# Tuning a minibinder against a glycosyltransferase-like protein

The target is a glycosyltransferase 2-like domain-containing protein from Bacillales: MNQSPKVSVVIPLYNCPYVDQAVESVLAQSYPDIELIVVDDGSTLYTEKLAPYRDRILYIRKQNGGTGSALNMGIKAASGNYFAWLSADDRFHPHKIQRQMQELRRTGTLFNHTAYYYINERGERVSEVISVPFADRRELIATMMTGCPVNGSTVLLDMGIFRTVGIFEESFLYTQDYDLWLRILPQFSWSYIEEPLLDYRVHQGMGSVIHNEAQTREIQMVQAKHNGVLTQLLRKEGGP

The starting design is a 74-residue minibinder: MRTKEEREELREELASLAQLAKERRDVLKELLVDYLKEGVPTDSKRFQTVLRMYIEQDKLYKESTKERKGVDLE

This is the structural model for those sequences.
């Protein structure tokens, strides 16, 4: 039995000046068997920042198609037993993969996510711990019906999950992650790690997300798509 | 100023939003009742979390229903 099964970390990349920090955080992980895949979604800037790492990463360039398309290309190229996502502007904490793999083993779950910090453009912590624990599965289902507390860069999952529920839906531009988590939720138990294991970078362009009509409409579409399954699931989880 | 077609689309969107909010509110209420039957303290984090979700869905239902009636009145 493999004591340290391979984890494939996929970084979807599009014109991100912080990509070297993301790469360094993966290469510095205490977990020994990591495959790092950088999927360049048609960048025209900052790709020279990858030059020092090219012999330690799998670099794939594709025509621009959005984050879901880049993640899917990384999944198709992956050889690992487990999948993790790192946004190019974020950073893993040094023990993130180790702690998440330990938690999957401890709980027998195939999917987990963690707490995190916000960092600013200079990489400085600007928040207390952002934590979204759930006490039981019914609370998790209830939460997921009304919003997505899961940060994609905190997720670790067994690659076999994709055979059951499929990969990212590329037509979703803002909610490809939320849609996927909602497909996973009815099929698999989740675990959550309250330790902050990710730095999530916030910057000027992200501040307008809530006011984006297209994003709001897409969130409503995803919620409507899954509502029947989730309400029935929540009732089934409840007592007679 | 909205066209007739735009008013019809808005009315349908608000009706859909109201229906989703109502369904979520109702199942969240059922969960709160189940928690009470199981002896979950009302001041516990999980009870308060679900209670806040219930209140938010009830508010959304009421607001979307009021807005839809405004569109109906032209």
């Amino acid at each position: 039995m493999n004591q340290s099964p391979k984890v494939s970390v996929v970084i979807p990349l599009y014109n991100c000046p912080y990509v070297d920090q993301a790469v360094e955080s993966v290469l510095a992980q205490s977990y020994p068997d990591i495959e790092l895949i950088v999927v360049d979604d048609g960048s025209t800037l900052y790709t020279e920042k990858l030059a020092p790492y090219r012999d330690r990463i799998l670099y794939i360039r594709k025509q621009n198609g959005g984050t879901g398309s880049a993640l899917n290309m990384g999944i198709k190229a992956a050889s690992g037993n487990y999948f993790a996502w790192l946004s190019a502007d974020d950073r893993f904490h040094p023990h993130k993969i180790q702690r998440q793999m330990q938690e999957l083993r401890r709980t027998g779950t195939l999917f987990n996510h963690t707490a995190y910090y916000y960092i600013n453009e200079r990489g400085e912590r600007v928040s207390e711990v952002i934590s979204v624990p759930f006490a039981d599965r019914r609370e998790l289902i209830a939460t997921m019906m009304t919003g997505c507390p899961v940060n994609g860069s905190t997720v670790l999952l067994d690659m076999g999950i994709f055979r059951t529920v499929g990969i990212f839906e590329e037509s979703f531009l803002y909610t490809q992650d939320y849609d996927l988590w909602l497909r996973i939720l009815p099929q698999f138990s989740w675990s959550y790690i309250e330790e902050p294991l990710l730095d999530y970078r916030v910057h000027q362009g992200m501040g307008s997300v809530i006011h984006n009509e297209a994003q709001t409409r897409e969130i409503q579409m995803v919620q409507a798509k899954h509502n029947g399954v989730l309400t029935q699931l929540l009732r089934k989880e409840g007592g007679p | 100023m909205r066209t007739k077609e735009e008013r019809e689309e808005l009315r349908e969107e608000l009706a859909s939003l109201a229906q989703l909010a109502k369904e979520r509110r109702d199942v969240l209420k059922e969960l709160l009742v189940d928690y009470l039957k199981e002896g979950v303290p009302t001041d516990s984090k999980r009870f308060q979390t679900v209670l806040r979700m219930y209140i938010e869905q009830d508010k959304l239902y009421k607001e979307s229903t009021k807005e839809r009636k405004g569109v109906d009145l032209e």

The site spans two stretches of the target, Pro133 to Thr146 and Gln220 to Gly238. The binder's first helix touches both, while its second lies against the former. However plausible they look, all structures and binding effects here are computed, not measured.

Each round tests a mutation on the baseline, the best design so far.

## Arginines at the interface

Problem: Binder Arg46 rests against target Ala135 and forms a salt bridge with Asp136, but also sits near the target's like-charged Arg138. How would affinity compare with R46F?

Solution: Predicted affinity is far lower, and no reliable binding pose emerges. Phenylalanine cannot form the salt bridge, which probably outweighs any relief from repulsion.

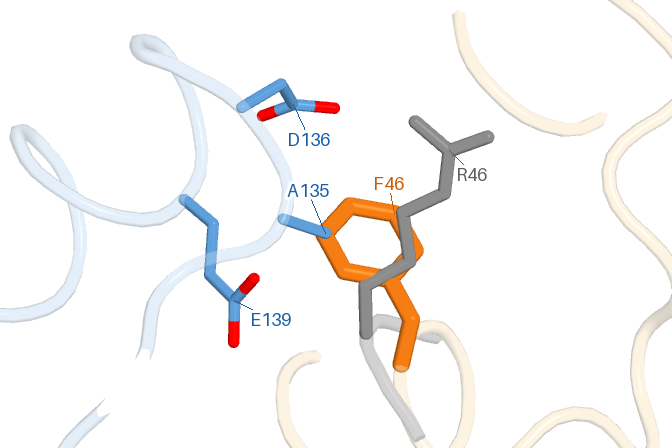
R46F, overlaid on the baseline pose, with the old side chain gray, the new one orange, and target Ala135, Asp136 and Glu139 blue. The close-ups each come from a single predicted structure, whose polar contacts are dashed; some don't hold up in repeat predictions, and the text doesn't count them.

Problem: Binder Arg24, on the first helix, lies against target Met145. Does R24E impair binding?

Solution: Yes, severely, according to the prediction, which cannot place the binder with confidence. Arginine's reach or positive charge may matter here. The starting design remains the baseline.

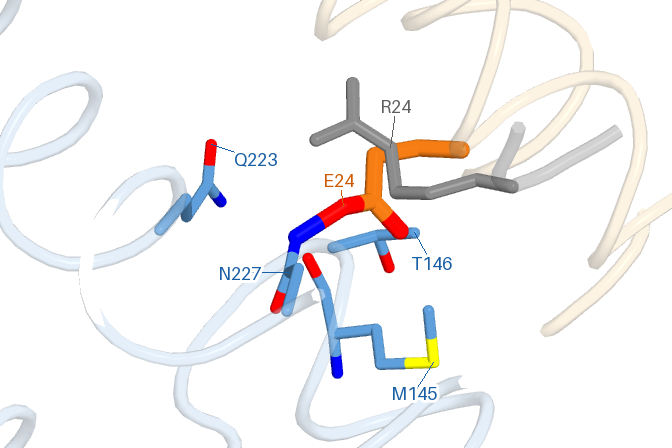
R24E near target Met145, Thr146, Gln223 and Asn227.

## Along the second helix

Problem: Binder Met53 touches target Ala142 and Thr143. Would you expect M53L to destabilise the complex?

Solution: No, the complex is predicted to be more stable, and M53L joins the baseline. Leu53 touches just Ala142 in this model, while binder Arg46 gains contact with target Glu139. Leucine is hydrophobic like methionine but less flexible, so it may cost less to hold in place.

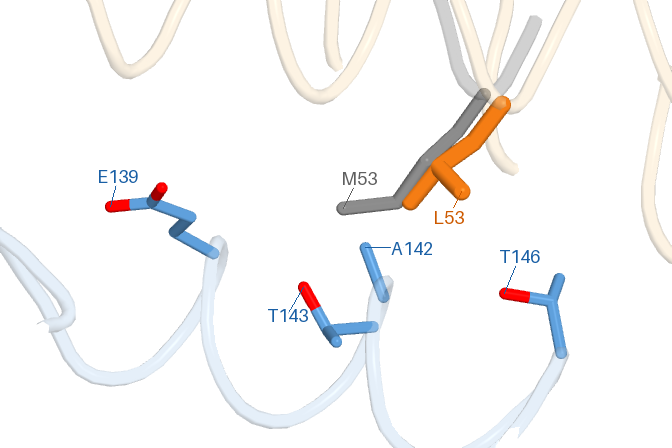
M53L facing target Glu139, Ala142, Thr143 and Thr146.

Problem: One turn along, binder Gln57 meets target Thr146. Imagine the baseline with Q57M: what happens to affinity?

Solution: It is predicted to fall, so Gln57 stays. Met57 still meets Thr146, and binder Leu53 picks up target Thr143, so the contacts don't explain the loss. A polar side chain may simply suit this spot better.

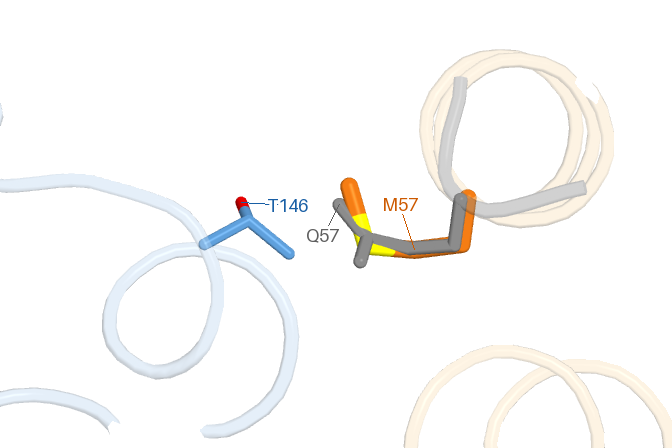
Q57M beside target Thr146.

## The first helix's leucines

Problem: Binder Leu31 nestles against target Arg138 and Leu234. Is binding impaired by L31R?

Solution: Yes, predicted binding suffers greatly, with no dependable pose. A likely cause is putting a positive charge beside Arg138, where a hydrophobic side chain used to sit.

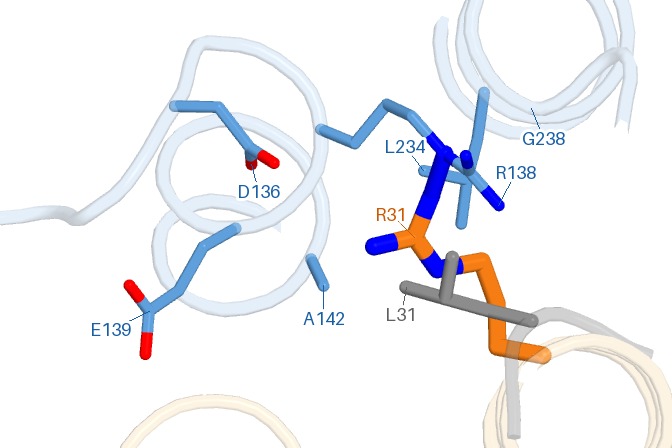
L31R among target Asp136, Arg138, Glu139, Ala142 and Leu234.

Problem: Would L31I, at that same contact with target Arg138 and Leu234, destabilise the complex?

Solution: Yes, the modelled complex is much less stable, and Leu31 stays. Ile31 keeps Leu234 but loses Arg138. Isoleucine branches closer to the backbone than leucine, which suggests that shape matters here as well as hydrophobicity.

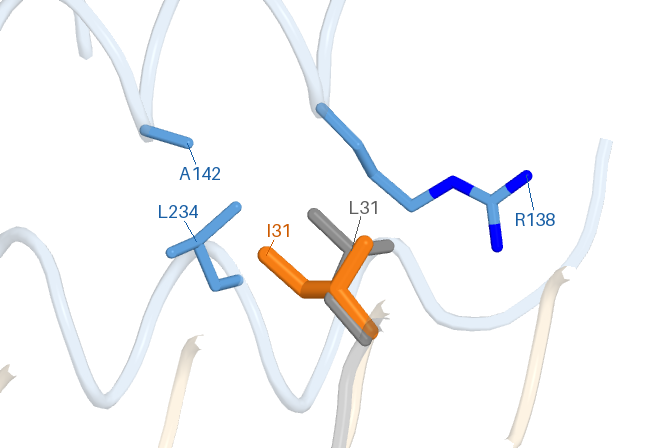
L31I with target Arg138, Ala142 and Leu234.

Problem: Binder Leu20 sits against target Ala224 and Asn227. How would a version differing only by L20N compare?

Solution: Its predicted affinity is higher, and L20N is carried forward with M53L. Asn20 keeps both contacts. Elsewhere, binder Arg24 gains a hydrogen bond to target Asn227, and binder Leu28 reaches target Met145. The smaller, polar residue may let the helix settle more snugly.

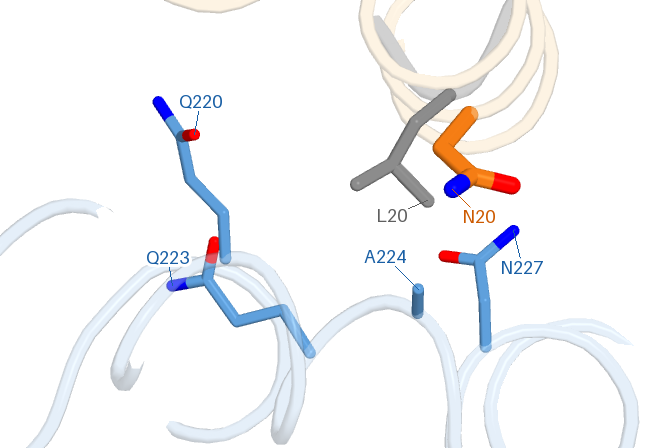
L20N near target Gln220, Gln223, Ala224 and Asn227.

## The second helix's polar contacts

Problem: Binder Gln57 still touches target Thr146. Does Q57Y impair binding?

Solution: Yes, the computed loss is large, and the binder's placement becomes uncertain. The ring may be too bulky. Together with Q57M, this hints that larger or greasier residues fit poorly here.

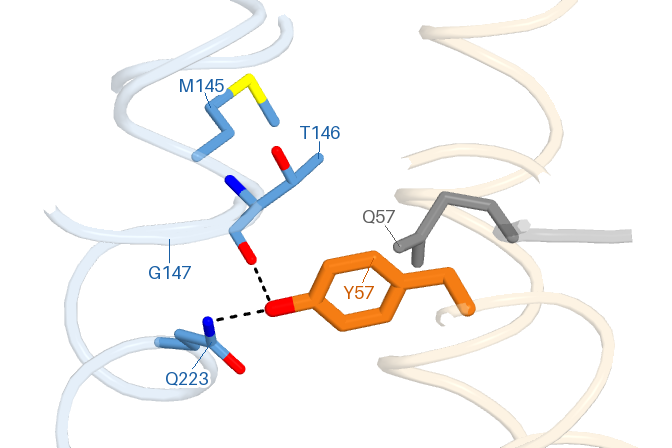
Q57Y near target Met145, Thr146, Gly147 and Gln223.

Problem: Binder Arg46 now touches target Ala135 and Glu139 as well as pairing with Asp136. Would R46Y destabilise the complex?

Solution: Yes, predicted stability drops. Tyr46 keeps Ala135 and Glu139, but the salt bridge goes, as does the hydrogen bond from binder Tyr35 to Asp136. Packing alone apparently cannot replace those links.

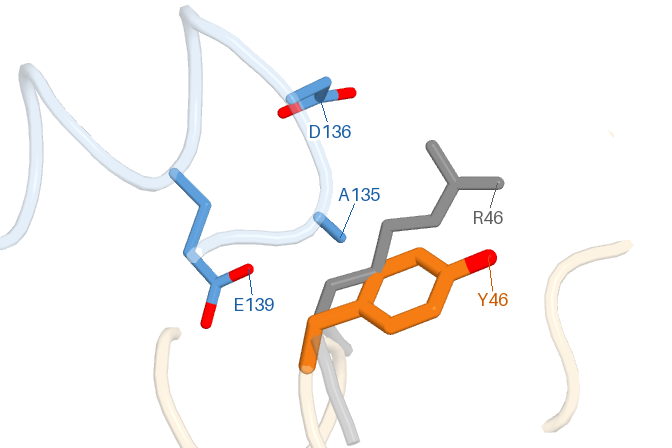
R46Y beside target Ala135, Asp136 and Glu139.

Problem: R46E reverses the charge of this same arginine, which lies near both Asp136 and Arg138 of the target. How does affinity compare?

Solution: It is predicted to be lower, so Arg46 stays. Glu46 touches target Ala135 and Glu139 but forms no salt bridge. The two acidic neighbours seem to count for more than Arg138 does.

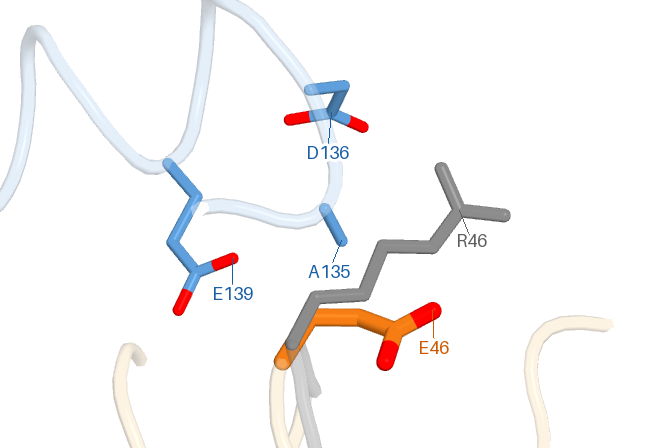
R46E beside target Ala135, Asp136 and Glu139.

## Between target Met145 and Asn227

Problem: Binder Arg24 now links both target stretches, touching Met145 and hydrogen-bonding to Asn227. Is binding impaired by R24Q?

Solution: Yes, and the predicted damage is large. Gln24 keeps both interactions and even adds a hydrogen bond to the Met145 backbone, while binder Asn20 loses touch with Asn227. These contacts hardly explain so large a drop, but arginine's length or charge may again be the difference.

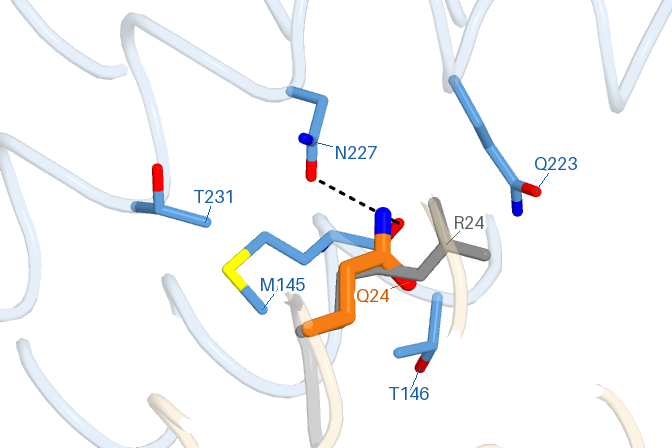
R24Q among target Met145, Thr146, Gln223, Asn227 and Thr231.

Problem: Would you expect R24P, at this same link between Met145 and Asn227, to destabilise the complex?

Solution: Yes, computed stability falls sharply, and Arg24 stays. Pro24 touches both target residues without the hydrogen bond, and the binder shifts. Its Asn20 and Glu23 lose Asn227, and its Leu28 loses Met145. Beyond removing the arginine, proline probably distorts the helix.

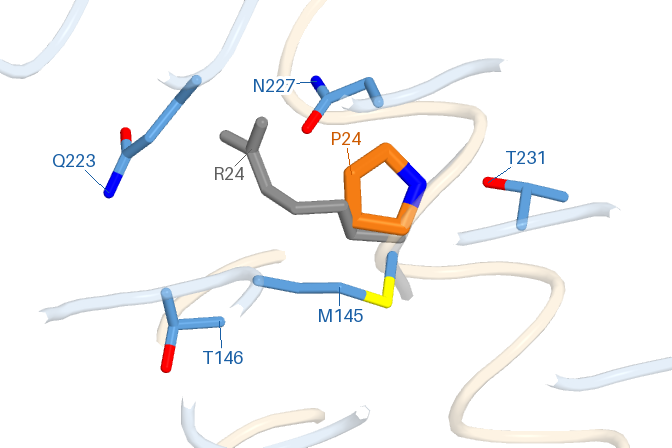
R24P among target Met145, Thr146, Gln223, Asn227 and Thr231.

## Around target Arg138 and Glu139

Problem: Binder Thr49, on the second helix, only grazes target Glu139 and Thr143. What would T49K do to affinity?

Solution: Predicted affinity is roughly unchanged, and the baseline keeps Thr49. Lys49 lies against both residues, forming a salt bridge with Glu139 and a hydrogen bond to Thr143. However, binder Arg46 loses Glu139, and binder Tyr35 loses its hydrogen bond to target Asp136. The gains and losses plausibly cancel.

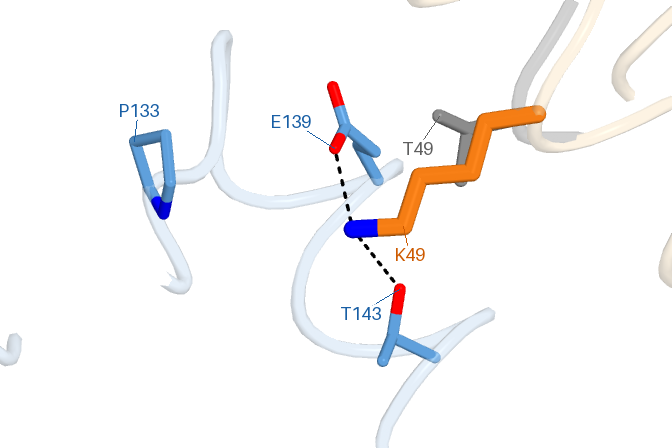
T49K near target Pro133, Glu139 and Thr143.

Problem: Binder Leu31 still sits against target Arg138 and Leu234. Does L31I impair binding now that the baseline includes L20N?

Solution: Yes, predicted binding is again much weaker. Ile31 holds only Leu234, and this time binder Val27 also loses target Met145. The apparent need for leucine's shape holds in both backgrounds.

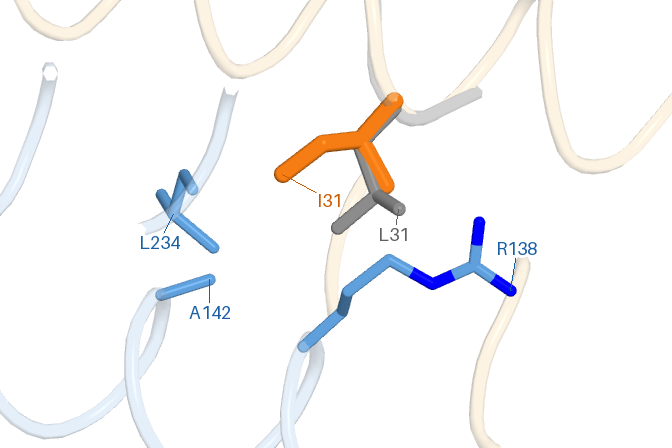
L31I with target Arg138, Ala142 and Leu234.

Problem: Would L31F, swapping that leucine against Arg138 and Leu234 for an aromatic ring, destabilise the complex?

Solution: Yes, the complex is expected to be less stable, so Leu31 stays. Phe31 touches target Arg138, Glu139 and Ala142 but leaves Leu234. Binder Asp34 gains a salt bridge with Arg138, yet binder Tyr35 loses both Asp136 and Arg138, and binder Arg46 loses its salt bridge. The ring seems to fit only at its neighbours' expense.

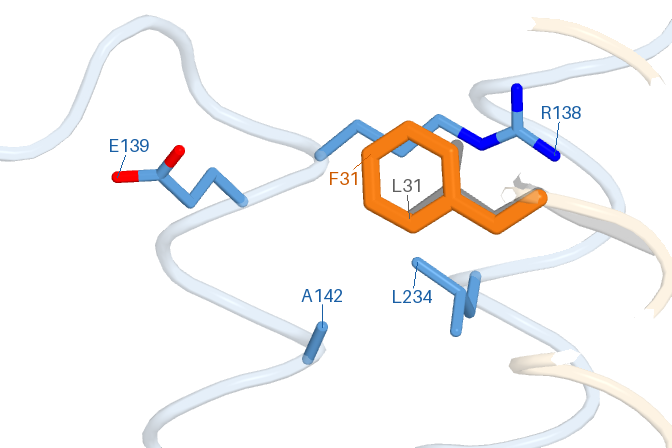
L31F among target Arg138, Glu139, Ala142 and Leu234.

## The whole interface

The best design carries M53L+L20N and is predicted to bind far better than the start: MRTKEEREELREELASLAQNAKERRDVLKELLVDYLKEGVPTDSKRFQTVLRLYIEQDKLYKESTKERKGVDLE

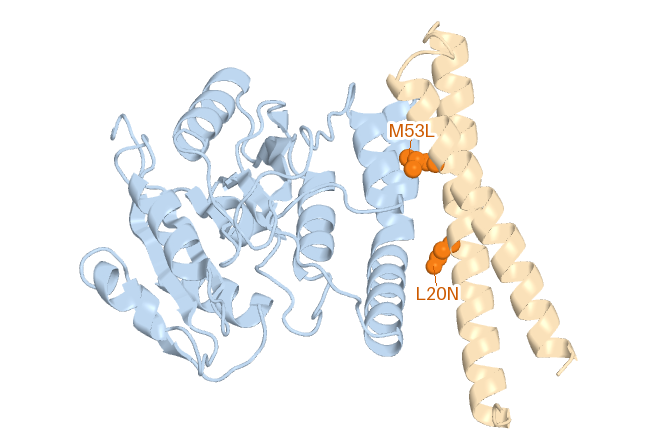
The final complex, with the target pale blue, the binder pale orange, and the M53L+L20N side chains as orange spheres.

What does this target want from a binder? The predictions favor arginine at binder position 24, linking target Met145 and Asn227; leucine at 31, spanning target Arg138 and Leu234; and arginine at 46, paired with target Asp136. They also prefer leucine to methionine at 53, against target Ala142, and polar amides at 20 and 57: asparagine by target Ala224 and Asn227, and glutamine by target Thr146.

In the model, binder Val27 and Leu28 add hydrophobic packing around target Met145, while binder Glu30 and Glu38 pair with target Arg235 and Arg138 respectively, though no mutation tests these positions.

The predictions argue against replacing either arginine, putting aromatic rings at 31, 46 or 57, and treating isoleucine as a stand-in for Leu31. They also suggest that a new hydrogen bond or salt bridge is worth little if it displaces interactions already there.